# Stepwise changes to an antibody Fv against a Digenea DUF4476 protein

The target was a DUF4476 domain-containing protein from Digenea: MTKIPLNDTEFEYLRTTLISESTSVSDKFDKLYYSKGYLTGRQAAAILACYKTAPERVRVIKALQKRLCRMTCAEAIEILNILQSTNYDRLFALDCIKHTLVDHETTDGIEYILKAFVYETDKLKALQILSTVMF

The starting Fv, numbered sequentially along each chain, was: VH: EVQLVESGGGLVQPGGSLRLSCAASGFDFSVRNMSWVRQAPGKGLEWVSLILAYGDNTYYADSVKGRFTISRDNSKNTLYLQMNSLRAEDTAVYYCARREYEDDGFVNIVWGQGTLVTVSS VL: DIQMTQSPSSLSASVGDRVTITCQASQDIFIKFNWYQQKPGKAPKLLIYDIDSLLTGVPSRFSGSGSGTDFTFTISSLQPEDIATYYCQQTKTIPSTFGQGTKVEIK

The predicted pose of the binder on its target:
Amino acid sequence: MTKIPLNDTEFEYLRTTLISESTSVSDKFDKLYYSKGYLTGRQAAAILACYKTAPERVRVIKALQKRLCRMTCAEAIEILNILQSTNYDRLFALDCIKHTLVDHETTDGIEYILKAFVYETDKLKALQILSTVMF
Amino acid sequence: EVQLVESGGGLVQPGGSLRLSCAASGFDFSVRNMSWVRQAPGKGLEWVSLILAYGDNTYYADSVKGRFTISRDNSKNTLYLQMNSLRAEDTAVYYCARREYEDDGFVNIVWGQGTLVTVSS
Amino acid sequence: DIQMTQSPSSLSASVGDRVTITCQASQDIFIKFNWYQQKPGKAPKLLIYDIDSLLTGVPSRFSGSGSGTDFTFTISSLQPEDIATYYCQQTKTIPSTFGQGTKVEIK
């Protein structure tokens, strides 16, 4: 079944529901959990931005991983960068989203993902993660 | 047009060696990951090995690890599989293959025609 | 390694019949799951990638569905040219693995 993402109206409704000043973190997760539909990589990044801490954003990625549309590595790096967290958390997030990537076997796609990591040891771990979904 | 042409198959005794080649044309070989897949007569497909364009990263099925070596020569647009310590269970048609991409991502997998390796006394 | 178990191993059906092939993975493979067609003496031909995405030029009578560990390949109306062996494949983890194949014949 082809995954069709939320349209602009549906997505903005979800996003504004999550950013309400009176919404507790617990309420934000409840609203996300009960929401429906698929998200593009850019929409997922925007949802992540609704949560303030790295542990919260990691929890969001776990919650969304089966609701993501296919995306490019360029879109995926936006998700990794928004985490603003440790390289361990970025590697975990990459592992959660790796199956959605459409261009991860190309040189350009690989280079986009590796840019999210500063140290060579983490770049090697990221490449190992990507290789598990290569042909 | 994209083409992959395997060669180097033949009859070899157990314990022997062969080197398979896959001549590539119609695309920029140097930036493409390449794989070997095999099929024993009357049996299903078995992935064998992958070499990335990025660095010298190589990967192998457990059944061939330590005996087979995948390599490439970008100046000759050629993929290789060095097969050592051959066993009867290595008897198969060997295909080289790669993913084909366009601007919007994955499109297809391109296969060669295959080359037969027979390991028999 | 992730084991892929196809069923049935073979089937016979009439032209026009709906044909269904199943594939079960030993672990959750998420989305990296493909279906191939192979005719005798030919290289495999990819029909469906990422569970349900048809390659350009593949007839619409072919479809794929499933999630997690259970996947289904369907030919809605079998045609004579569909005689072949069909394979599932996971590309979630190295080594990539294939099902044992399903041979489809016309009655």

All structures here were predicted, and every judgment about binding was computed from their interfaces rather than measured.

Step 1. Heavy-chain Asn33Asp added a negative charge in CDR-H1, where the asparagine had grazed target Glu105 and Met134. The variant ranked worse than the starting design, which remained the running best. It could not be placed reliably on the target, but an acid near Glu105, with nothing to offset the repulsion, may have been a liability.

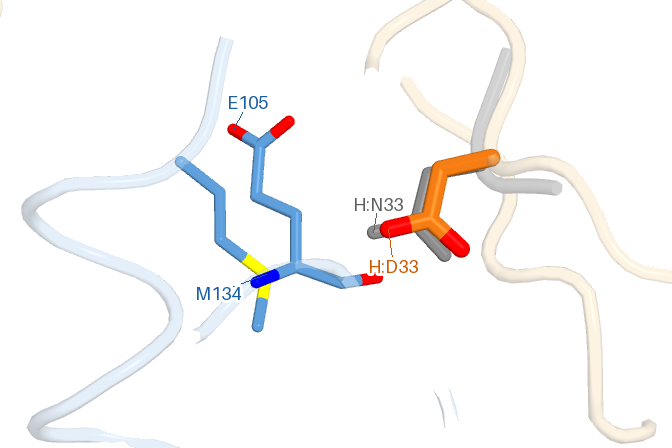
Heavy-chain Asn33Asp is overlaid on the earlier pose near target Glu105 and Met134, with the old side chain gray, the new one orange and target residues blue. Throughout, dashed lines are the polar contacts of just the one model drawn; the description keeps to bonds found in a majority of the models.

Step 2. Heavy-chain Leu50Met and Tyr54Lys in CDR-H2 came with light-chain Asp52Leu in CDR-L2. Tyr54 had rested against target Ile110, Glu111, Leu114 and Leu127, Leu50 had brushed target Met134 and Phe135, and Asp52 had no consistent partner. The set came out behind in the prediction, and its pose was uncertain. Lysine probably suited the mostly hydrophobic patch less than a ring did, although the three effects could not be separated.

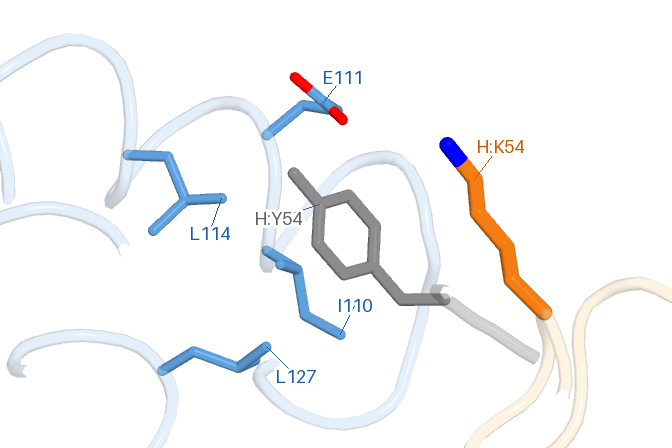
Heavy-chain Tyr54Lys is overlaid on the earlier pose beside target Ile110, Glu111, Leu114 and Leu127.

Step 3. Heavy-chain Arg99His changed a CDR-H3 residue that had formed a salt bridge with target Glu105 and leaned on target Phe135. The calculation disfavored it. No dependable pose emerged, but histidine, shorter and mostly neutral, probably could not supply both the charge and the reach of arginine.

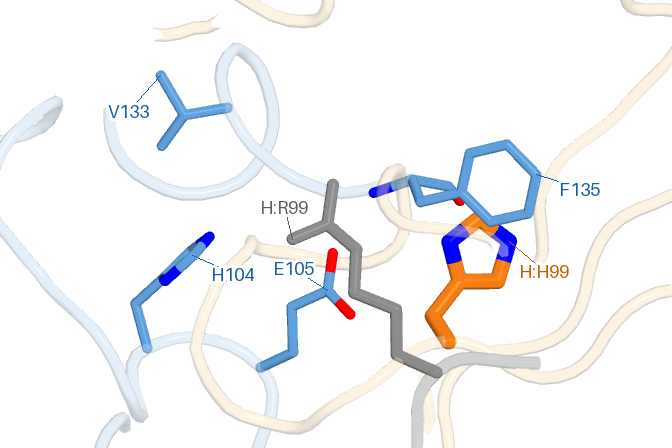
Heavy-chain Arg99His is overlaid on the earlier pose near target His104, Glu105, Val133 and Phe135.

Step 4. Light-chain Phe30Leu exchanged a CDR-L1 ring, which had lain against target Gln65, Lys66 and His99, for a smaller, branched side chain. It was predicted to strengthen binding greatly and became the running best. The Fv shifted, settling Leu30 against target Lys62, Phe92, Asp95 and Cys96. Light-chain Asp28 gained a salt bridge to target Lys62, and heavy-chain Val107 and Ile109 reached target Met134, while heavy-chain Tyr101 lost its hydrogen bond to target Glu105. Leucine apparently fitted a neighboring helical surface, allowing both chains to seat better.

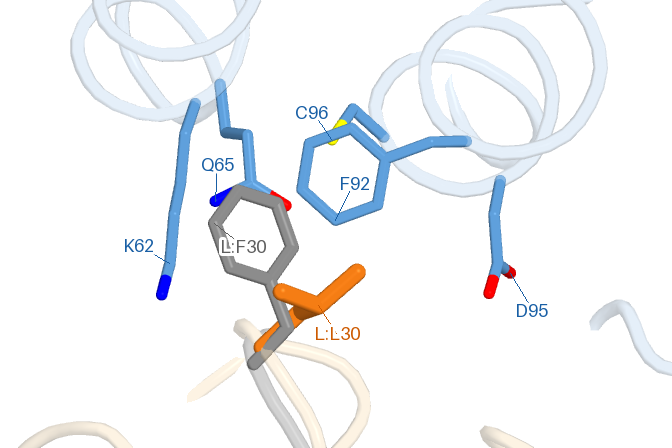
Light-chain Phe30Leu is shown near target Lys62, Gln65, Phe92, Asp95 and Cys96, with the old binder overlaid on the new pose.

Step 5. Heavy-chain Asn33Asp, Ala53Gly and Tyr54Gly were combined. Asn33 had packed against target Glu105, Ala53 had just reached it, and Tyr54 had covered target Thr107, Ile110, Glu111, Leu114 and Leu127. The variant ranked far worse than the running best and gave no trustworthy pose. Losing the ring plausibly uncovered the hydrophobic patch, though two glycines loosening CDR-H2, or the added acid, could also have contributed.

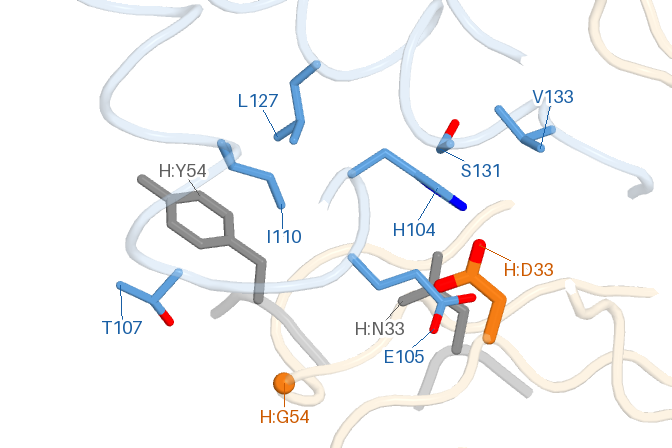
Heavy-chain Tyr54Gly and Asn33Asp are overlaid on the earlier pose near target residues including Glu105, Thr107, Ile110 and Leu127.

Step 6. Heavy-chain Tyr59Thr shortened a CDR-H2 side chain that had skimmed target Leu127, Gln128 and Ser131. This replacement was predicted to weaken binding. Threonine made no lasting contact, and packing was lost between heavy-chain Val107 and target Met134 and between light-chain Leu30 and target Cys96. Even a lightly touching ring may have steadied the wider interface.

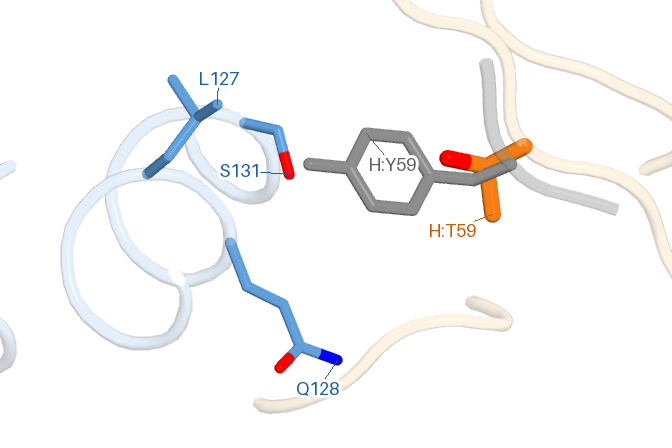
Heavy-chain Tyr59Thr is shown with target Leu127, Gln128 and Ser131.

Step 7. Heavy-chain Tyr101Leu replaced a CDR-H3 tyrosine that had both packed against and hydrogen-bonded to target His104. The variant fell far behind in the prediction, with no reliable placement. Leucine offered neither a flat ring nor a hydroxyl, so hydrophobicity alone was probably insufficient beside this histidine.

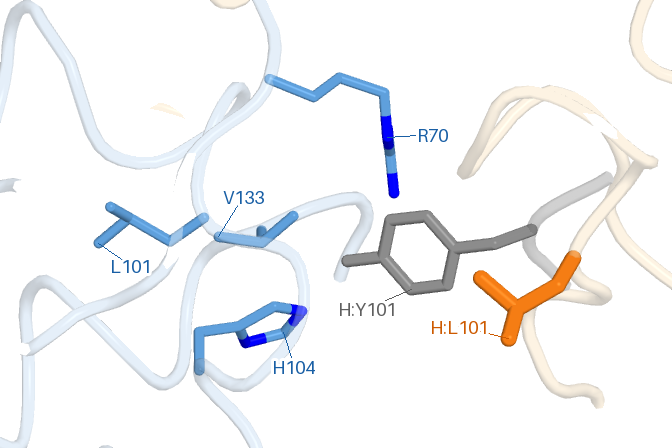
Heavy-chain Tyr101Leu is overlaid on the earlier pose near target Arg70, Leu101, His104 and Val133.

Step 8. Heavy-chain Leu52Ile (CDR-H2) and Gly105Asp (CDR-H3) accompanied light-chain Thr91Ile (CDR-L3). Leu52 had contacted target Leu127 and Ser131, Gly105 had made a backbone hydrogen bond to target Arg70, and Thr91 had rested on target Met134. The calculation strongly disfavored the trio and left its pose unresolved. Replacing glycine may have strained the loop, or either isoleucine may have fitted poorly, but no single cause was isolated.

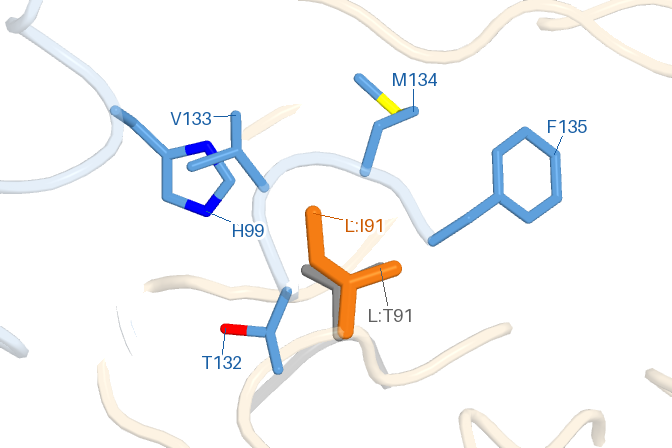
Light-chain Thr91Ile is overlaid on the earlier pose near target His99, Thr132, Val133, Met134 and Phe135.

Step 9. Light-chain Asp50Thr removed a charge from a CDR-L2 residue that had made a backbone hydrogen bond to target Lys66. It ranked far worse. The Fv moved, and threonine found no regular partner. Light-chain Asp28 and Leu30 lost their contacts with target Lys62, and heavy-chain Tyr101 stopped packing against target His104. Aspartate may have helped orient the light chain toward these lysines.

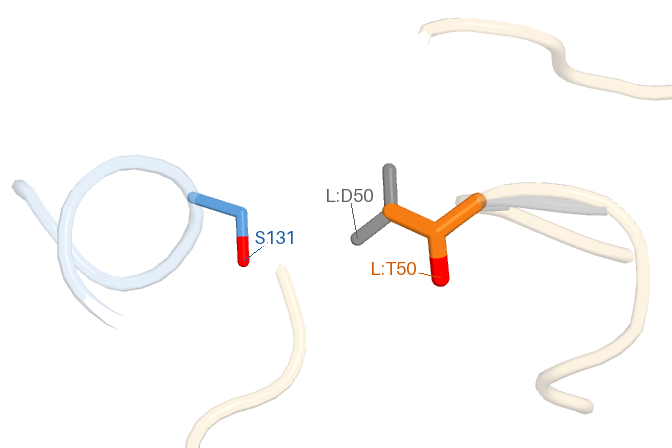
Light-chain Asp50Thr is shown with target Ser131, with the old binder overlaid on the new pose.

Step 10. Heavy-chain Arg32Ser (CDR-H1) joined light-chain Asp28Glu (CDR-L1) and Asp50Glu. Arg32 and Asp28 had formed salt bridges with target Glu105 and Lys62, respectively, and Asp50 had its backbone bond to target Lys66. Predicted binding weakened sharply, and no pose was convincing. Both glutamates kept the negative charge, so their extra length may have mattered, though the loss of arginine confounded that reading.

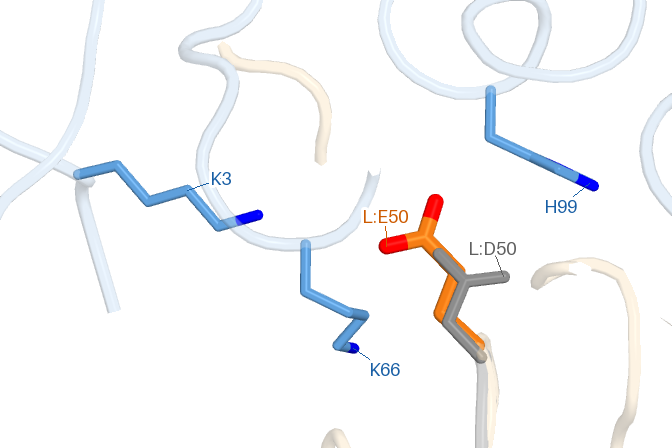
Light-chain Asp50Glu is overlaid on the earlier pose near target Lys3, Lys66 and His99.

Step 11. Light-chain Ser53Asp put an acid in CDR-L2, where serine had hydrogen-bonded to target Lys66. It came out ahead in the prediction and was carried forward. Aspartate formed salt bridges with target Lys3 and Lys66, although heavy-chain Arg99 lost its packing against target Val133. Matching a positive patch with a negative charge likely outweighed that loss.

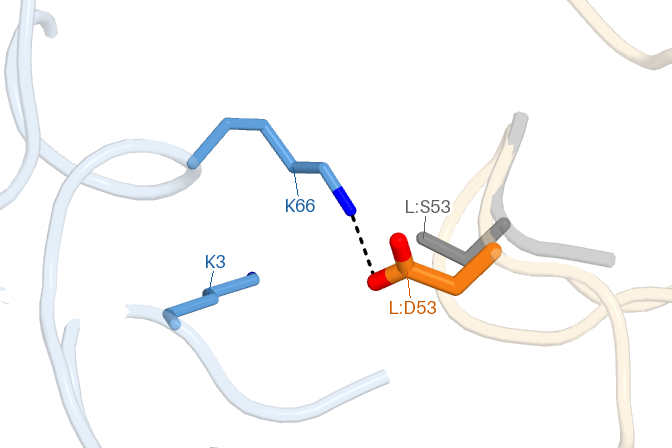
Light-chain Ser53Asp is shown with target Lys3 and Lys66.

Step 12. Light-chain Ser96Ile enlarged a CDR-L3 residue that had only just reached target Phe135. The calculation favored it, and it joined the running best. Isoleucine nestled against target Thr132 and Phe135, probably filling space beside the terminal ring with nonpolar surface. Heavy-chain Leu50, Asn57 and Arg99 gained packing against target Met134, Leu127 and Val133, respectively, while heavy-chain Trp111 lost its packing against target Phe135.

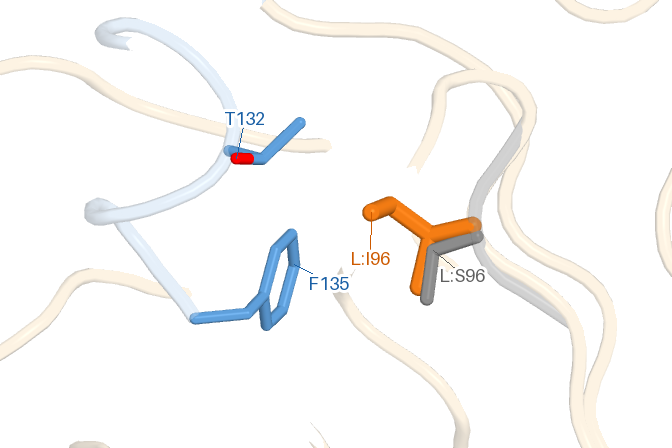
Light-chain Ser96Ile is shown with target Thr132 and Phe135.

Step 13. Heavy-chain Arg32Ile put a hydrophobic residue in place of an arginine salt-bridged to target Glu105. The ranking was essentially unchanged, and the replacement was not kept. Isoleucine merely grazed Glu105, and light-chain Lys32 lost its packing against target His99. The bridge apparently contributed little overall, as often happens when water competes for both charges.

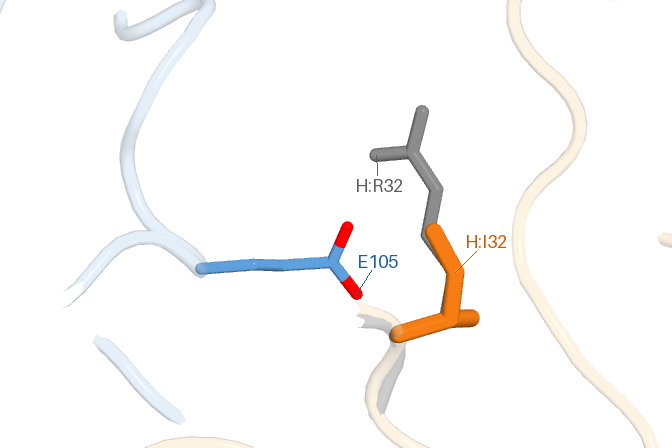
Heavy-chain Arg32Ile is shown with target Glu105.

Step 14. Heavy-chain Val31Gly removed a CDR-H1 side chain at a position in faint contact with target Glu105. The variant came out about level in the prediction, so valine stayed. Glycine's contact was similarly faint, suggesting that this side chain did little at the interface.

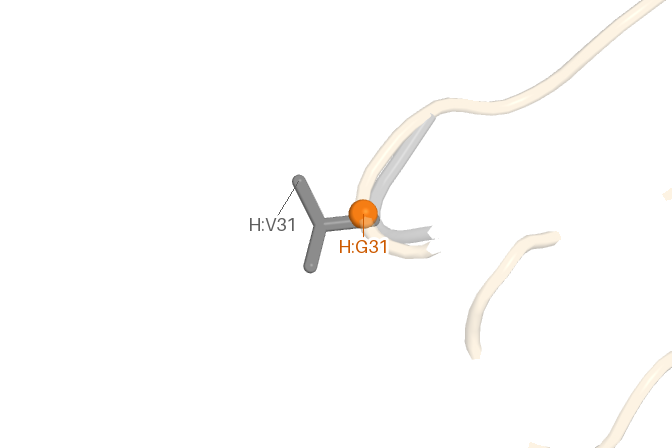
Heavy-chain Val31Gly is shown with no target residue near enough to draw.

Step 15. Heavy-chain Ser35Gly (CDR-H1) and Tyr54Phe came with light-chain Asp53Gly. Ser35 had touched target Phe135, Tyr54 had covered its helical patch and hydrogen-bonded to target Glu111, and Asp53 had paired with target Lys66. The combination ranked worse. Phe54 retained target Thr107, Ile110, Leu114 and Leu127 but lost Glu111, while Gly35 and Gly53 only brushed target Met134 and Lys66, respectively. New contacts from heavy-chain Tyr101 to target Glu105 and from heavy-chain Asp103 to target Arg70 apparently did not compensate. Any of the three replacements could have been responsible.

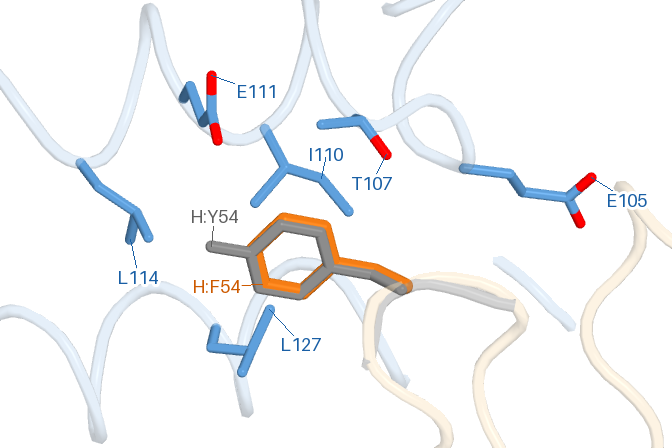
Heavy-chain Tyr54Phe is shown with target Glu105, Thr107, Ile110, Glu111, Leu114 and Leu127.

Step 16. Light-chain Gln89Arg introduced a positive charge in CDR-L3, where glutamine had lightly touched target Phe135. It was predicted to weaken binding greatly. Arginine only skimmed target Met134. Heavy-chain Trp47 and light-chain Thr91 lost their packing against target Phe135, as did light-chain Lys32 against target His99, despite new contacts elsewhere with target His104 and Lys98. A long, charged side chain probably disturbed the largely nonpolar pocket holding the target's terminal ring.

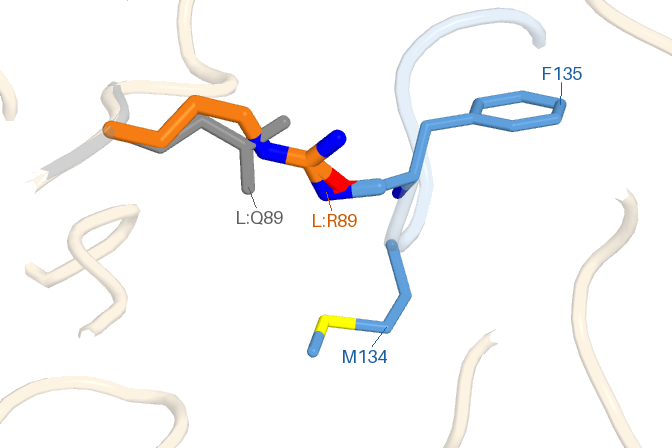
Light-chain Gln89Arg is shown with target Met134 and Phe135.

Step 17. Heavy-chain Asn33Asp and Gly55Arg (CDR-H2) were combined with light-chain Lys32His (CDR-L1). Asn33 had made packing contact and a backbone hydrogen bond with target Glu105, Gly55 had no stable partner, and Lys32 had lain against target Lys98 and His99. The set ranked better and became the running best. Arg55 formed a salt bridge with target Glu111, while His32 hydrogen-bonded to the backbone and side chain of target Asp95 and packed against it and Lys98. Asp33 kept the old contacts but brought like charges together. Heavy-chain Arg99 gained a salt bridge to target Glu105 and packing against target His104. Heavy-chain Leu50 moved from target Met134 to Phe135, and heavy-chain Trp47 and Tyr59 lost packing against target Phe135 and Ser131, respectively. Because Asn33Asp alone had been disfavored in the starting design, the new polar pairs may have outweighed its cost, but no replacement could be credited individually.

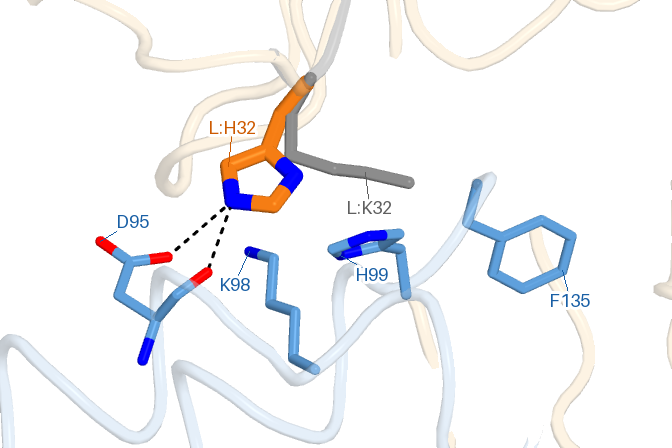
Light-chain Lys32His is shown with target Asp95, Lys98, His99 and Phe135.

The best design overall ranked far better than the start. It carried heavy-chain Asn33Asp and Gly55Arg with light-chain Phe30Leu, Lys32His, Ser53Asp and Ser96Ile.

Its sequence was: VH: EVQLVESGGGLVQPGGSLRLSCAASGFDFSVRDMSWVRQAPGKGLEWVSLILAYRDNTYYADSVKGRFTISRDNSKNTLYLQMNSLRAEDTAVYYCARREYEDDGFVNIVWGQGTLVTVSS VL: DIQMTQSPSSLSASVGDRVTITCQASQDILIHFNWYQQKPGKAPKLLIYDIDDLLTGVPSRFSGSGSGTDFTFTISSLQPEDIATYYCQQTKTIPITFGQGTKVEIK

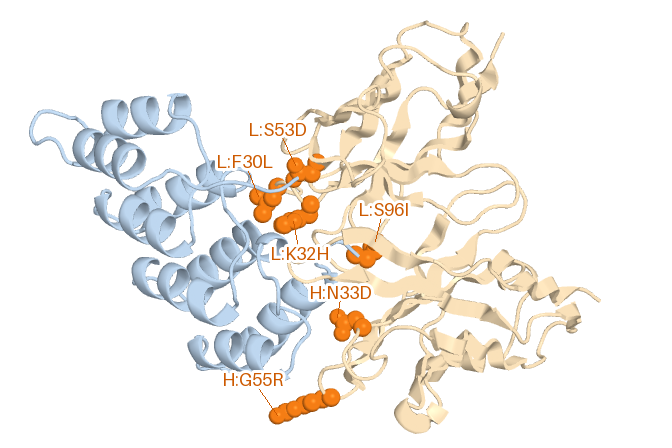
The whole final complex is shown with the target pale blue, the binder pale orange and side chains that differ from the start as orange spheres.

The predictions favored a binder that enclosed target Met134 and Phe135 between its chains, using nonpolar residues such as heavy-chain Leu50 and Ile109 and light-chain Ile96. On the target's helices, they favored leucine over phenylalanine at light-chain position 30 and retained tyrosine at heavy-chain position 54. Beside target His104 and Glu105, they preferred the long, positive heavy-chain Arg99 and the hydrogen-bonding ring of heavy-chain Tyr101. Light-chain aspartates at 28, 50 and 53 suited the region around target Lys3, Lys62 and Lys66. Heavy-chain Arg55 and light-chain His32 supplied partners for target Glu111 and Asp95, though they were tested only within a group.

Heavy-chain positions 31 and 32 tolerated the single replacements tried. The calculations argued against placing arginine at light-chain position 89, replacing light-chain Asp50, or trading the heavy-chain tyrosines at 59 and 101, and probably 54, for nonaromatic side chains.